Student: The target is a cytosolic protein from Tumebacillus, possibly just one domain: MELNTHQELMKVREFLKQYAIIVYTGSPLDDIVLMDLELEDLYEDKHLEASEYTKFKLALRRAYSELENGRQR

The starting nanobody is: QVQLVESGGGMVQPGGSLRLSCAASGFTFSSYAMSWVRRAPGKGPEWVSYIFGDGSRILYADSVKGRFTISRDNAKNTLYLQMNSLKPEDTALYYCARIELFDPEEQYWGQGTQVTVSS

The two are predicted to dock like this:
């Protein structure tokens, strides 16, 4: 996984951690799916603005795509 | 014209069981992941379970693991949630949702079916 993709993914993890949501299942791809589901719940409950929501969703998409394709830096 | 219609809710005592159904139309059902999401009184939404379009991968929230089973019948365009060992904290409006991962514009929800667990 590329460094800036990892950094953006960690921002999503830190945001979720503020709500006591910690996602580590042993599968990085499953973790990203679970983070997307949790992020959607928080957005629908008005815990973040649309601009941050969009940024976080793109970070999750990039991380998923890079891991699925076996992408390295 | 994506349509999702939930049914099967009701009132049950703690320890009881219910099976929820979601009839899907207006899209190729087997091509999309589906989810059950619930909203308890006074709380925000909480995803409950998730299933890939072909049924090959299933995820559960920790609060329901071992008690709830998601399934789908792609020939009938129907999503199911079997809920066993129900607890008062499972009381919520349960929604069927079509999920496009990582896409904020592609979430579709039904109107929900009420599940009430009380003595």

Where do they meet?

Tutor: Every structure and outcome here is computed, with no experimental check. Numbering runs sequentially along each chain, without an antibody scheme.

The site is largely helical. The target's Val33, Leu34 and Leu37 form a hydrophobic patch bordered by acids, including Asp30 and Glu40. The binder covers it with framework Trp47 and with Tyr50 and Leu59 of CDR2, while Phe102 of CDR3 nestles among the target's Ile32, Asp36, Leu60, Arg61 and Tyr64. Mutations are always in the binder, made on the best design so far, the template.

Student: Phe52 in CDR2 grazes the target's Tyr64, Leu59 covers Val33 and Leu34, and Phe102 fills its pocket, with a backbone hydrogen bond to Asp36. Does Phe52Arg/Leu59Pro/Phe102Thr damage binding?

Tutor: It does; predicted binding suffers badly. No reliable pose emerges. Threonine may underfill the pocket and proline may distort CDR2, but their effects cannot be separated.

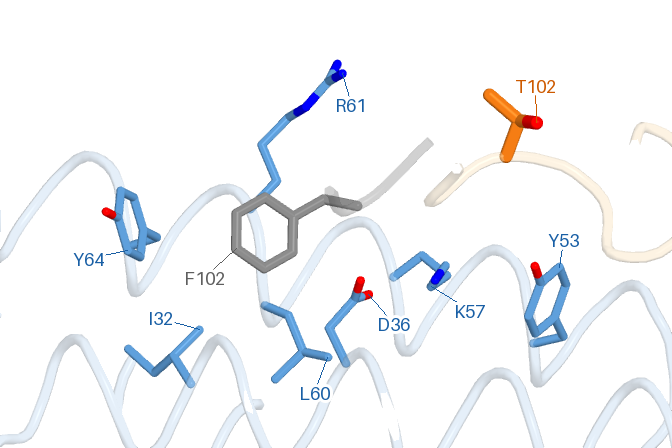
Phe102Thr overlaid on the template's pose, with the old side chain gray, the new one orange, and target residues including Ile32 and Tyr64 blue. The close-ups each come from a single predicted structure, whose polar contacts are dashed; the text follows the consensus of the predictions, so the two can differ.

Student: Phe52's neighbour Ile58 has no lasting target contact. Is Phe52Trp/Ile58Ala stronger, weaker or unchanged?

Tutor: A stronger predicted binder, and the new template. Trp52 rests on the target's Val33, Ala58 stays out of contact, and Phe102 gains a backbone hydrogen bond to the target's Arg61. The larger ring plausibly covers more of the patch, though Ala58 could help indirectly.

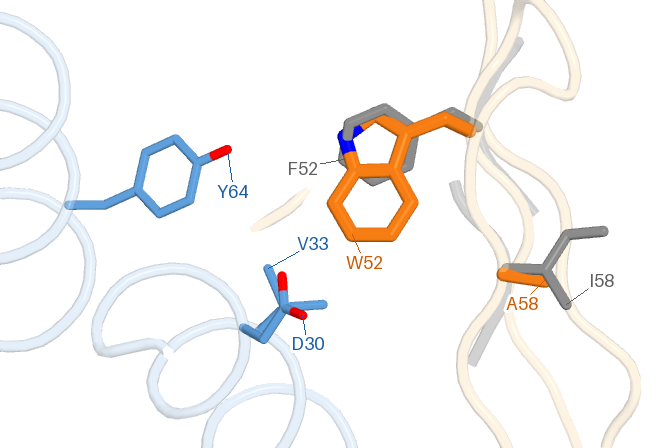
Phe52Trp/Ile58Ala, with target Asp30, Val33 and Tyr64.

Student: In CDR3, Phe102 occupies the pocket and Pro104 leans on the target's Tyr53. What does Phe102Leu/Pro104Tyr do to the complex?

Tutor: It greatly weakens the modelled complex, leaving the pose uncertain. Leucine lacks the flat ring, and losing proline may loosen the loop.

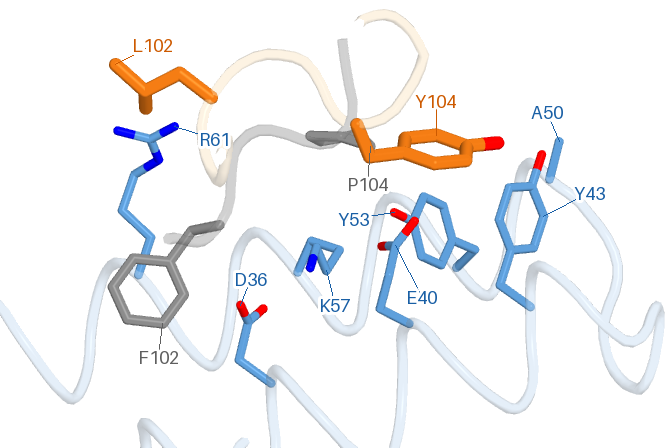
Phe102Leu/Pro104Tyr on the template's pose, with target Asp36, Tyr53 and Arg61.

Student: Tyr50 lies against the target's Val33 and Leu37, and Pro104 against Tyr53. Is Tyr50Gly/Pro104Ser harmful?

Tutor: Yes, expected binding falls steeply. No convincing pose remains even with Phe102 intact, suggesting that the surrounding packing or backbone stiffness matters too.

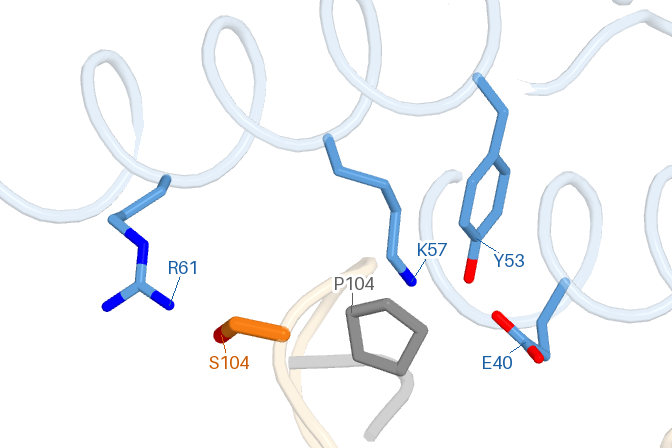
Pro104Ser on the template's pose, with target Tyr53 and Lys57.

Student: Leu59 now touches the target's Asp30, Val33 and Leu34. Leu59Tyr/Phe102Leu/Pro104Ala changes it along with the pocket ring and the proline on Tyr53. Stronger, weaker or no change?

Tutor: Much weaker, by prediction, with no dependable placement. Both CDR3 side chains shrink, which probably costs packing, and tyrosine may crowd the patch.

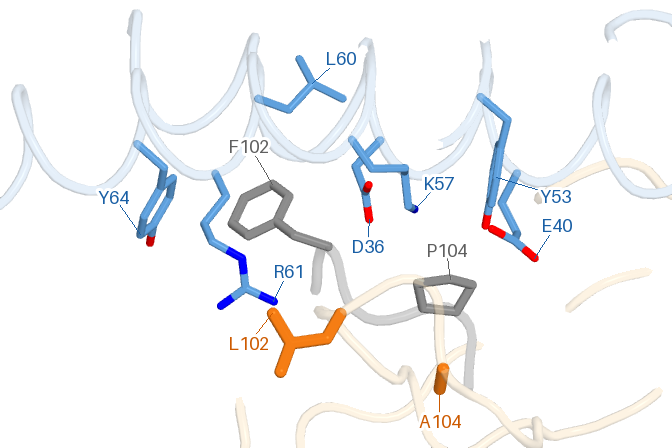
Phe102Leu/Pro104Ala on the template's pose, with target Tyr53, Leu60 and Tyr64.

Student: Arg57 in CDR2 forms a salt bridge with the target's Asp30. How does Arg57Ile/Phe102Tyr, which also alters the pocket ring, affect the complex?

Tutor: It sharply lowers the computed strength, and the contacts cannot be read. Isoleucine cannot form a salt bridge, and the pocket may not accommodate tyrosine's hydroxyl.

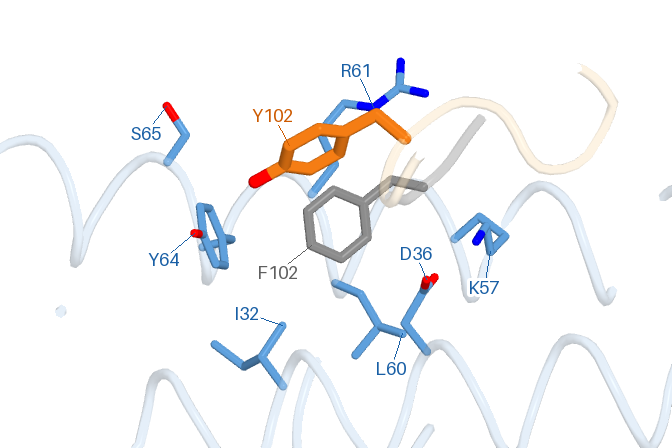
Phe102Tyr, with target Ile32, Leu60, Arg61 and Tyr64.

Student: Tyr50Phe/Phe102Arg changes the rings on the patch and in the pocket. Does binding suffer?

Tutor: It does, severely, in the prediction. The binder finds no clear position. Arginine's charge may sit poorly beside the target's Leu60 and Arg61.

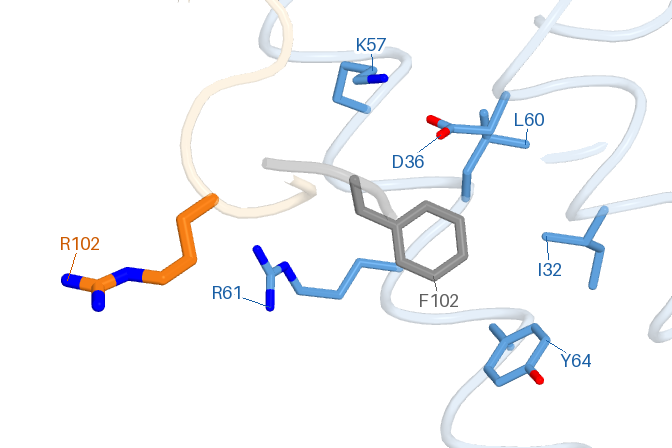
Phe102Arg on the template's pose, with target Asp36, Leu60 and Arg61.

Student: In CDR3, Glu100 has no regular partner and Gln107 now just brushes the target's Glu40. Where does Glu100Val/Gln107Tyr belong: stronger, weaker or unchanged?

Tutor: Stronger, as modelled, so it becomes the template. Tyr107 lies against Glu40, while Val100 makes no persistent contact. The added packing may help, as may shedding a negative charge near an acidic surface.

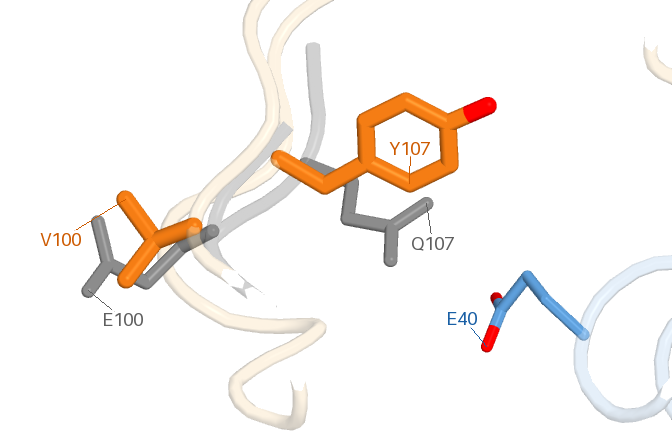
Glu100Val/Gln107Tyr, with target Glu40.

Student: In this template Trp52 only skims the target's Asp30 and Val33, Ile99 of CDR3 lacks a stable contact, and Tyr107 meets Glu40. What does Trp52Tyr/Ile99Lys/Tyr107Asn do?

Tutor: It strengthens the predicted complex and takes over as template. Tyr52 hydrogen-bonds to Asp30, and Glu40 receives a salt bridge from Lys99 and a hydrogen bond from Asn107. Pro104 also settles against the target's Lys57. These acids seem to prefer polar partners, though no single mutation can take the credit.

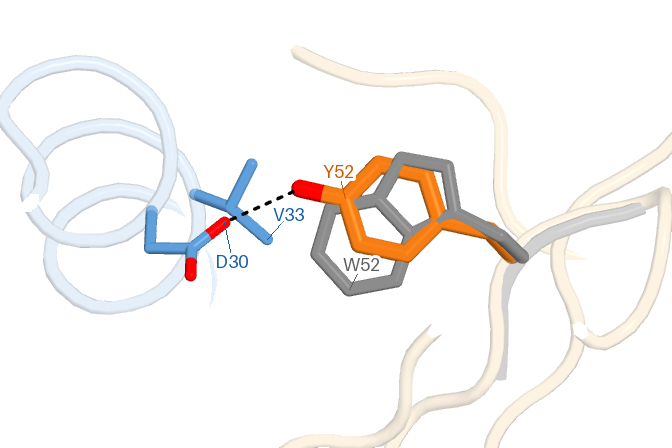
Trp52Tyr, with target Asp30 and Val33.

Student: Lys99Asn/Phe102Met replaces that Glu40 partner and the pocket ring. Does it hurt?

Tutor: Yes, computed binding drops heavily, without a trustworthy pose. Asparagine gives up the charge, and flexible methionine may be a poor substitute for a rigid ring.

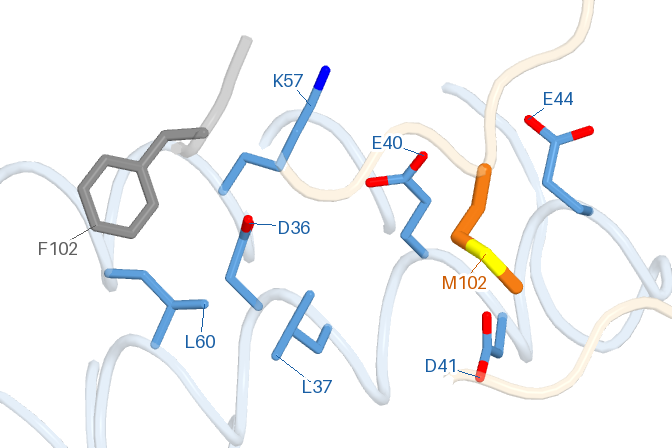
Phe102Met on the template's pose, with target Asp36, Lys57 and Leu60.

Student: Arg57 pairs with the target's Asp30, Leu59 covers the patch, and Phe102 holds the pocket. How would you classify Arg57Lys/Leu59Val/Phe102Met?

Tutor: As a far weaker predicted binder, its placement unresolved. Lysine and valine keep the chemistry but shorten the reach. Phe102Met is again a suspect, though not isolated.

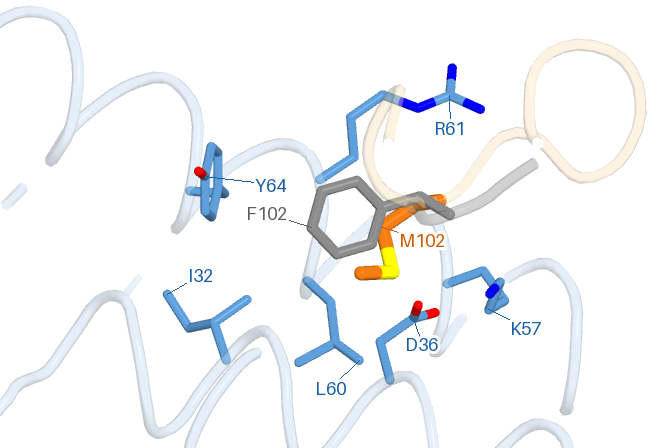
Phe102Met, with target Ile32, Arg61 and Tyr64.

Student: Tyr50 contacts the target's Val33 and Leu37, and Leu59 its Asp30, Val33 and Leu34. What is the effect of Tyr50Phe/Leu59Ile?

Tutor: It weakens the modelled complex. Both new residues keep the same partners, so the contacts don't explain the loss.

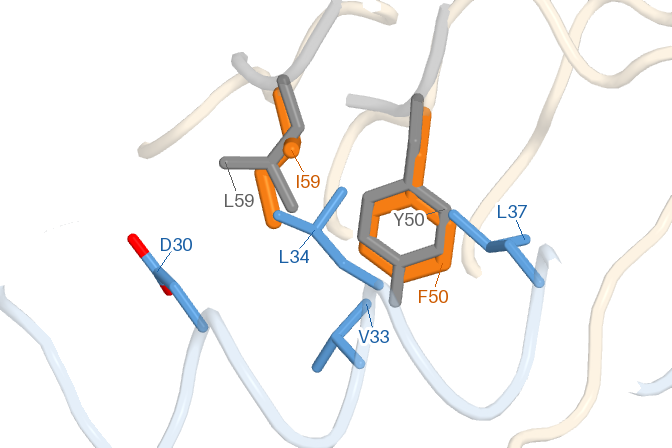
Tyr50Phe/Leu59Ile, with target Asp30, Val33, Leu34 and Leu37.

Student: Does Tyr50Phe/Phe102Asp, altering that same tyrosine and the pocket ring, impair binding?

Tutor: It does; expected binding is far poorer, with no settled pose. Aspartate would bring a charge among hydrophobic side chains and near the target's Asp36, which is probably costly.

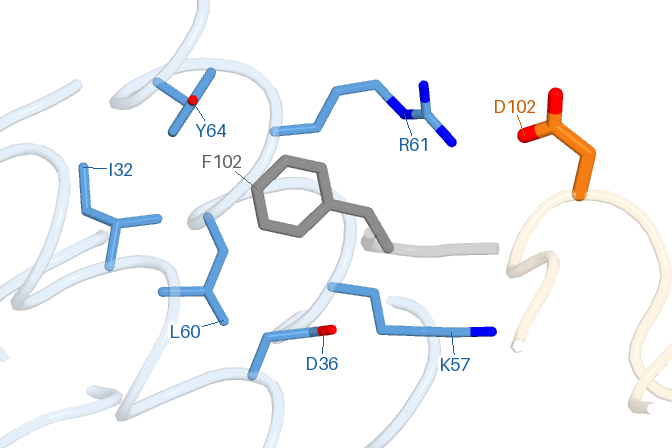
Phe102Asp on the template's pose, with target Ile32, Asp36 and Leu60.

Student: Tyr52 hydrogen-bonds to the target's Asp30, and Phe102 has backbone bonds to Asp36 and Arg61. Is Tyr52Phe/Phe102Trp stronger, weaker or the same?

Tutor: Far weaker, by prediction. Phe52 loses the hydrogen bond and merely grazes the target's Tyr64. Trp102 stays in the pocket but loses its Asp36 packing and backbone bonds. The binder's Leu101 also leaves Tyr64, and Pro104 leaves Tyr53 and Lys57, suggesting that the bulkier ring displaces CDR3.

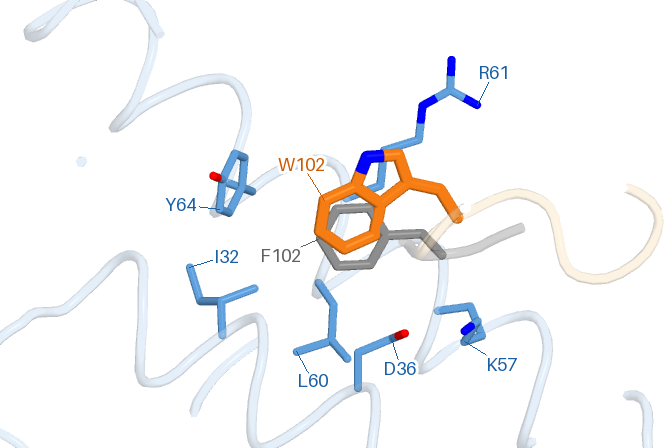
Phe102Trp, with target Ile32, Asp36, Arg61 and Tyr64.

Student: Beyond Phe102's pocket, Pro104 touches the target's Tyr53 and Lys57, and Asn107 bonds to Glu40. What does Phe102Tyr/Pro104Asp/Asn107Arg do to the complex?

Tutor: It greatly weakens the computed complex, and no credible pose appears. Added polarity at 102 and 104 may disrupt packing, whatever arginine might offer Glu40.

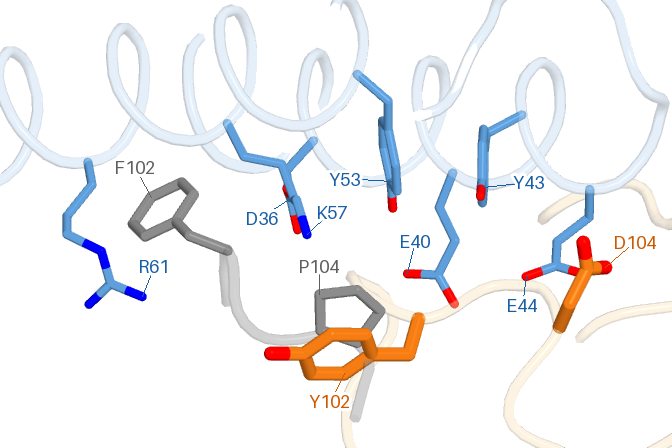
Phe102Tyr/Pro104Asp on the template's pose, with target Asp36, Glu40, Tyr53 and Lys57.

Student: With Tyr50 on the patch and Pro104 on the target's Tyr53 and Lys57, is Tyr50Ile/Pro104Gln damaging?

Tutor: Yes, predicted binding suffers greatly, and the pose is undetermined. This mutant may miss tyrosine's broad face, proline's rigidity, or both.

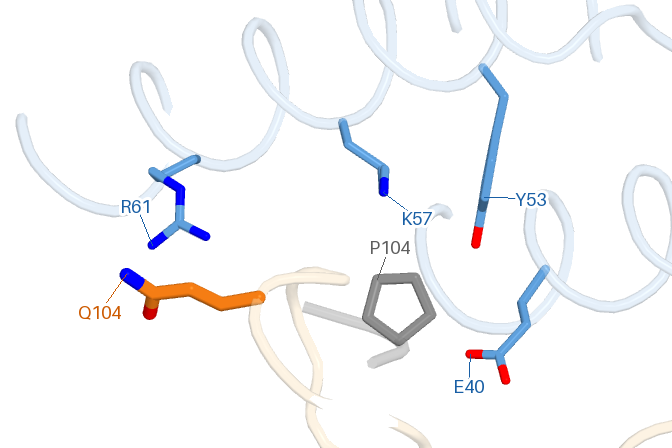
Pro104Gln on the template's pose, with target Tyr53 and Lys57.

Student: Which design is best overall?

Tutor: The template carrying Phe52Tyr/Ile58Ala/Ile99Lys/Glu100Val/Gln107Asn, which has a confidently modelled interface and is predicted to bind far better than the start: QVQLVESGGGMVQPGGSLRLSCAASGFTFSSYAMSWVRRAPGKGPEWVSYIYGDGSRALYADSVKGRFTISRDNAKNTLYLQMNSLKPEDTALYYCARKVLFDPEENYWGQGTQVTVSS

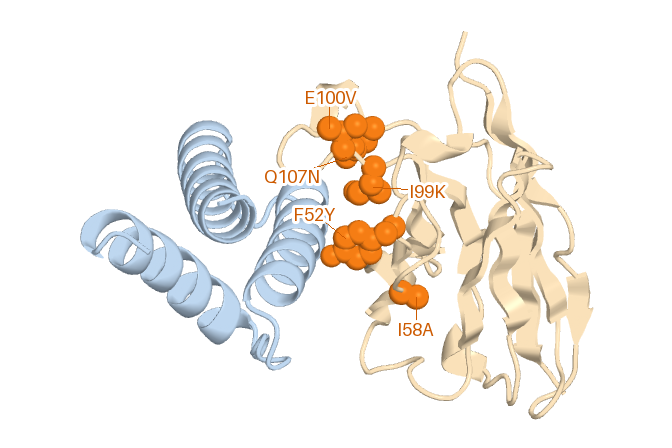
The final complex, with the target pale blue, the binder pale orange, and side chains that differ from the start as orange spheres.

Student: So what does this target want from a binder?

Tutor: The predictions favor a closely fitted hydrophobic centre with polar partners for the surrounding acids. Keep Phe102 in the pocket, Pro104 against the target's Tyr53 and Lys57, and Tyr50 and Leu59 on the patch. Trp47 and Leu101 add packing, though neither is varied. Around them, the favored combination is a hydroxyl at 52 and arginine at 57 for the target's Asp30, with lysine at 99 and an amide at 107 for its Glu40.

Avoid shrinking, enlarging or adding polarity at 102, and avoid replacing Pro104. Every mutant altering either fares far worse in the predictions, although each carries other mutations too. On the patch, even the conservative Tyr50Phe/Leu59Ile lowers expected binding, so hydrophobicity alone appears insufficient.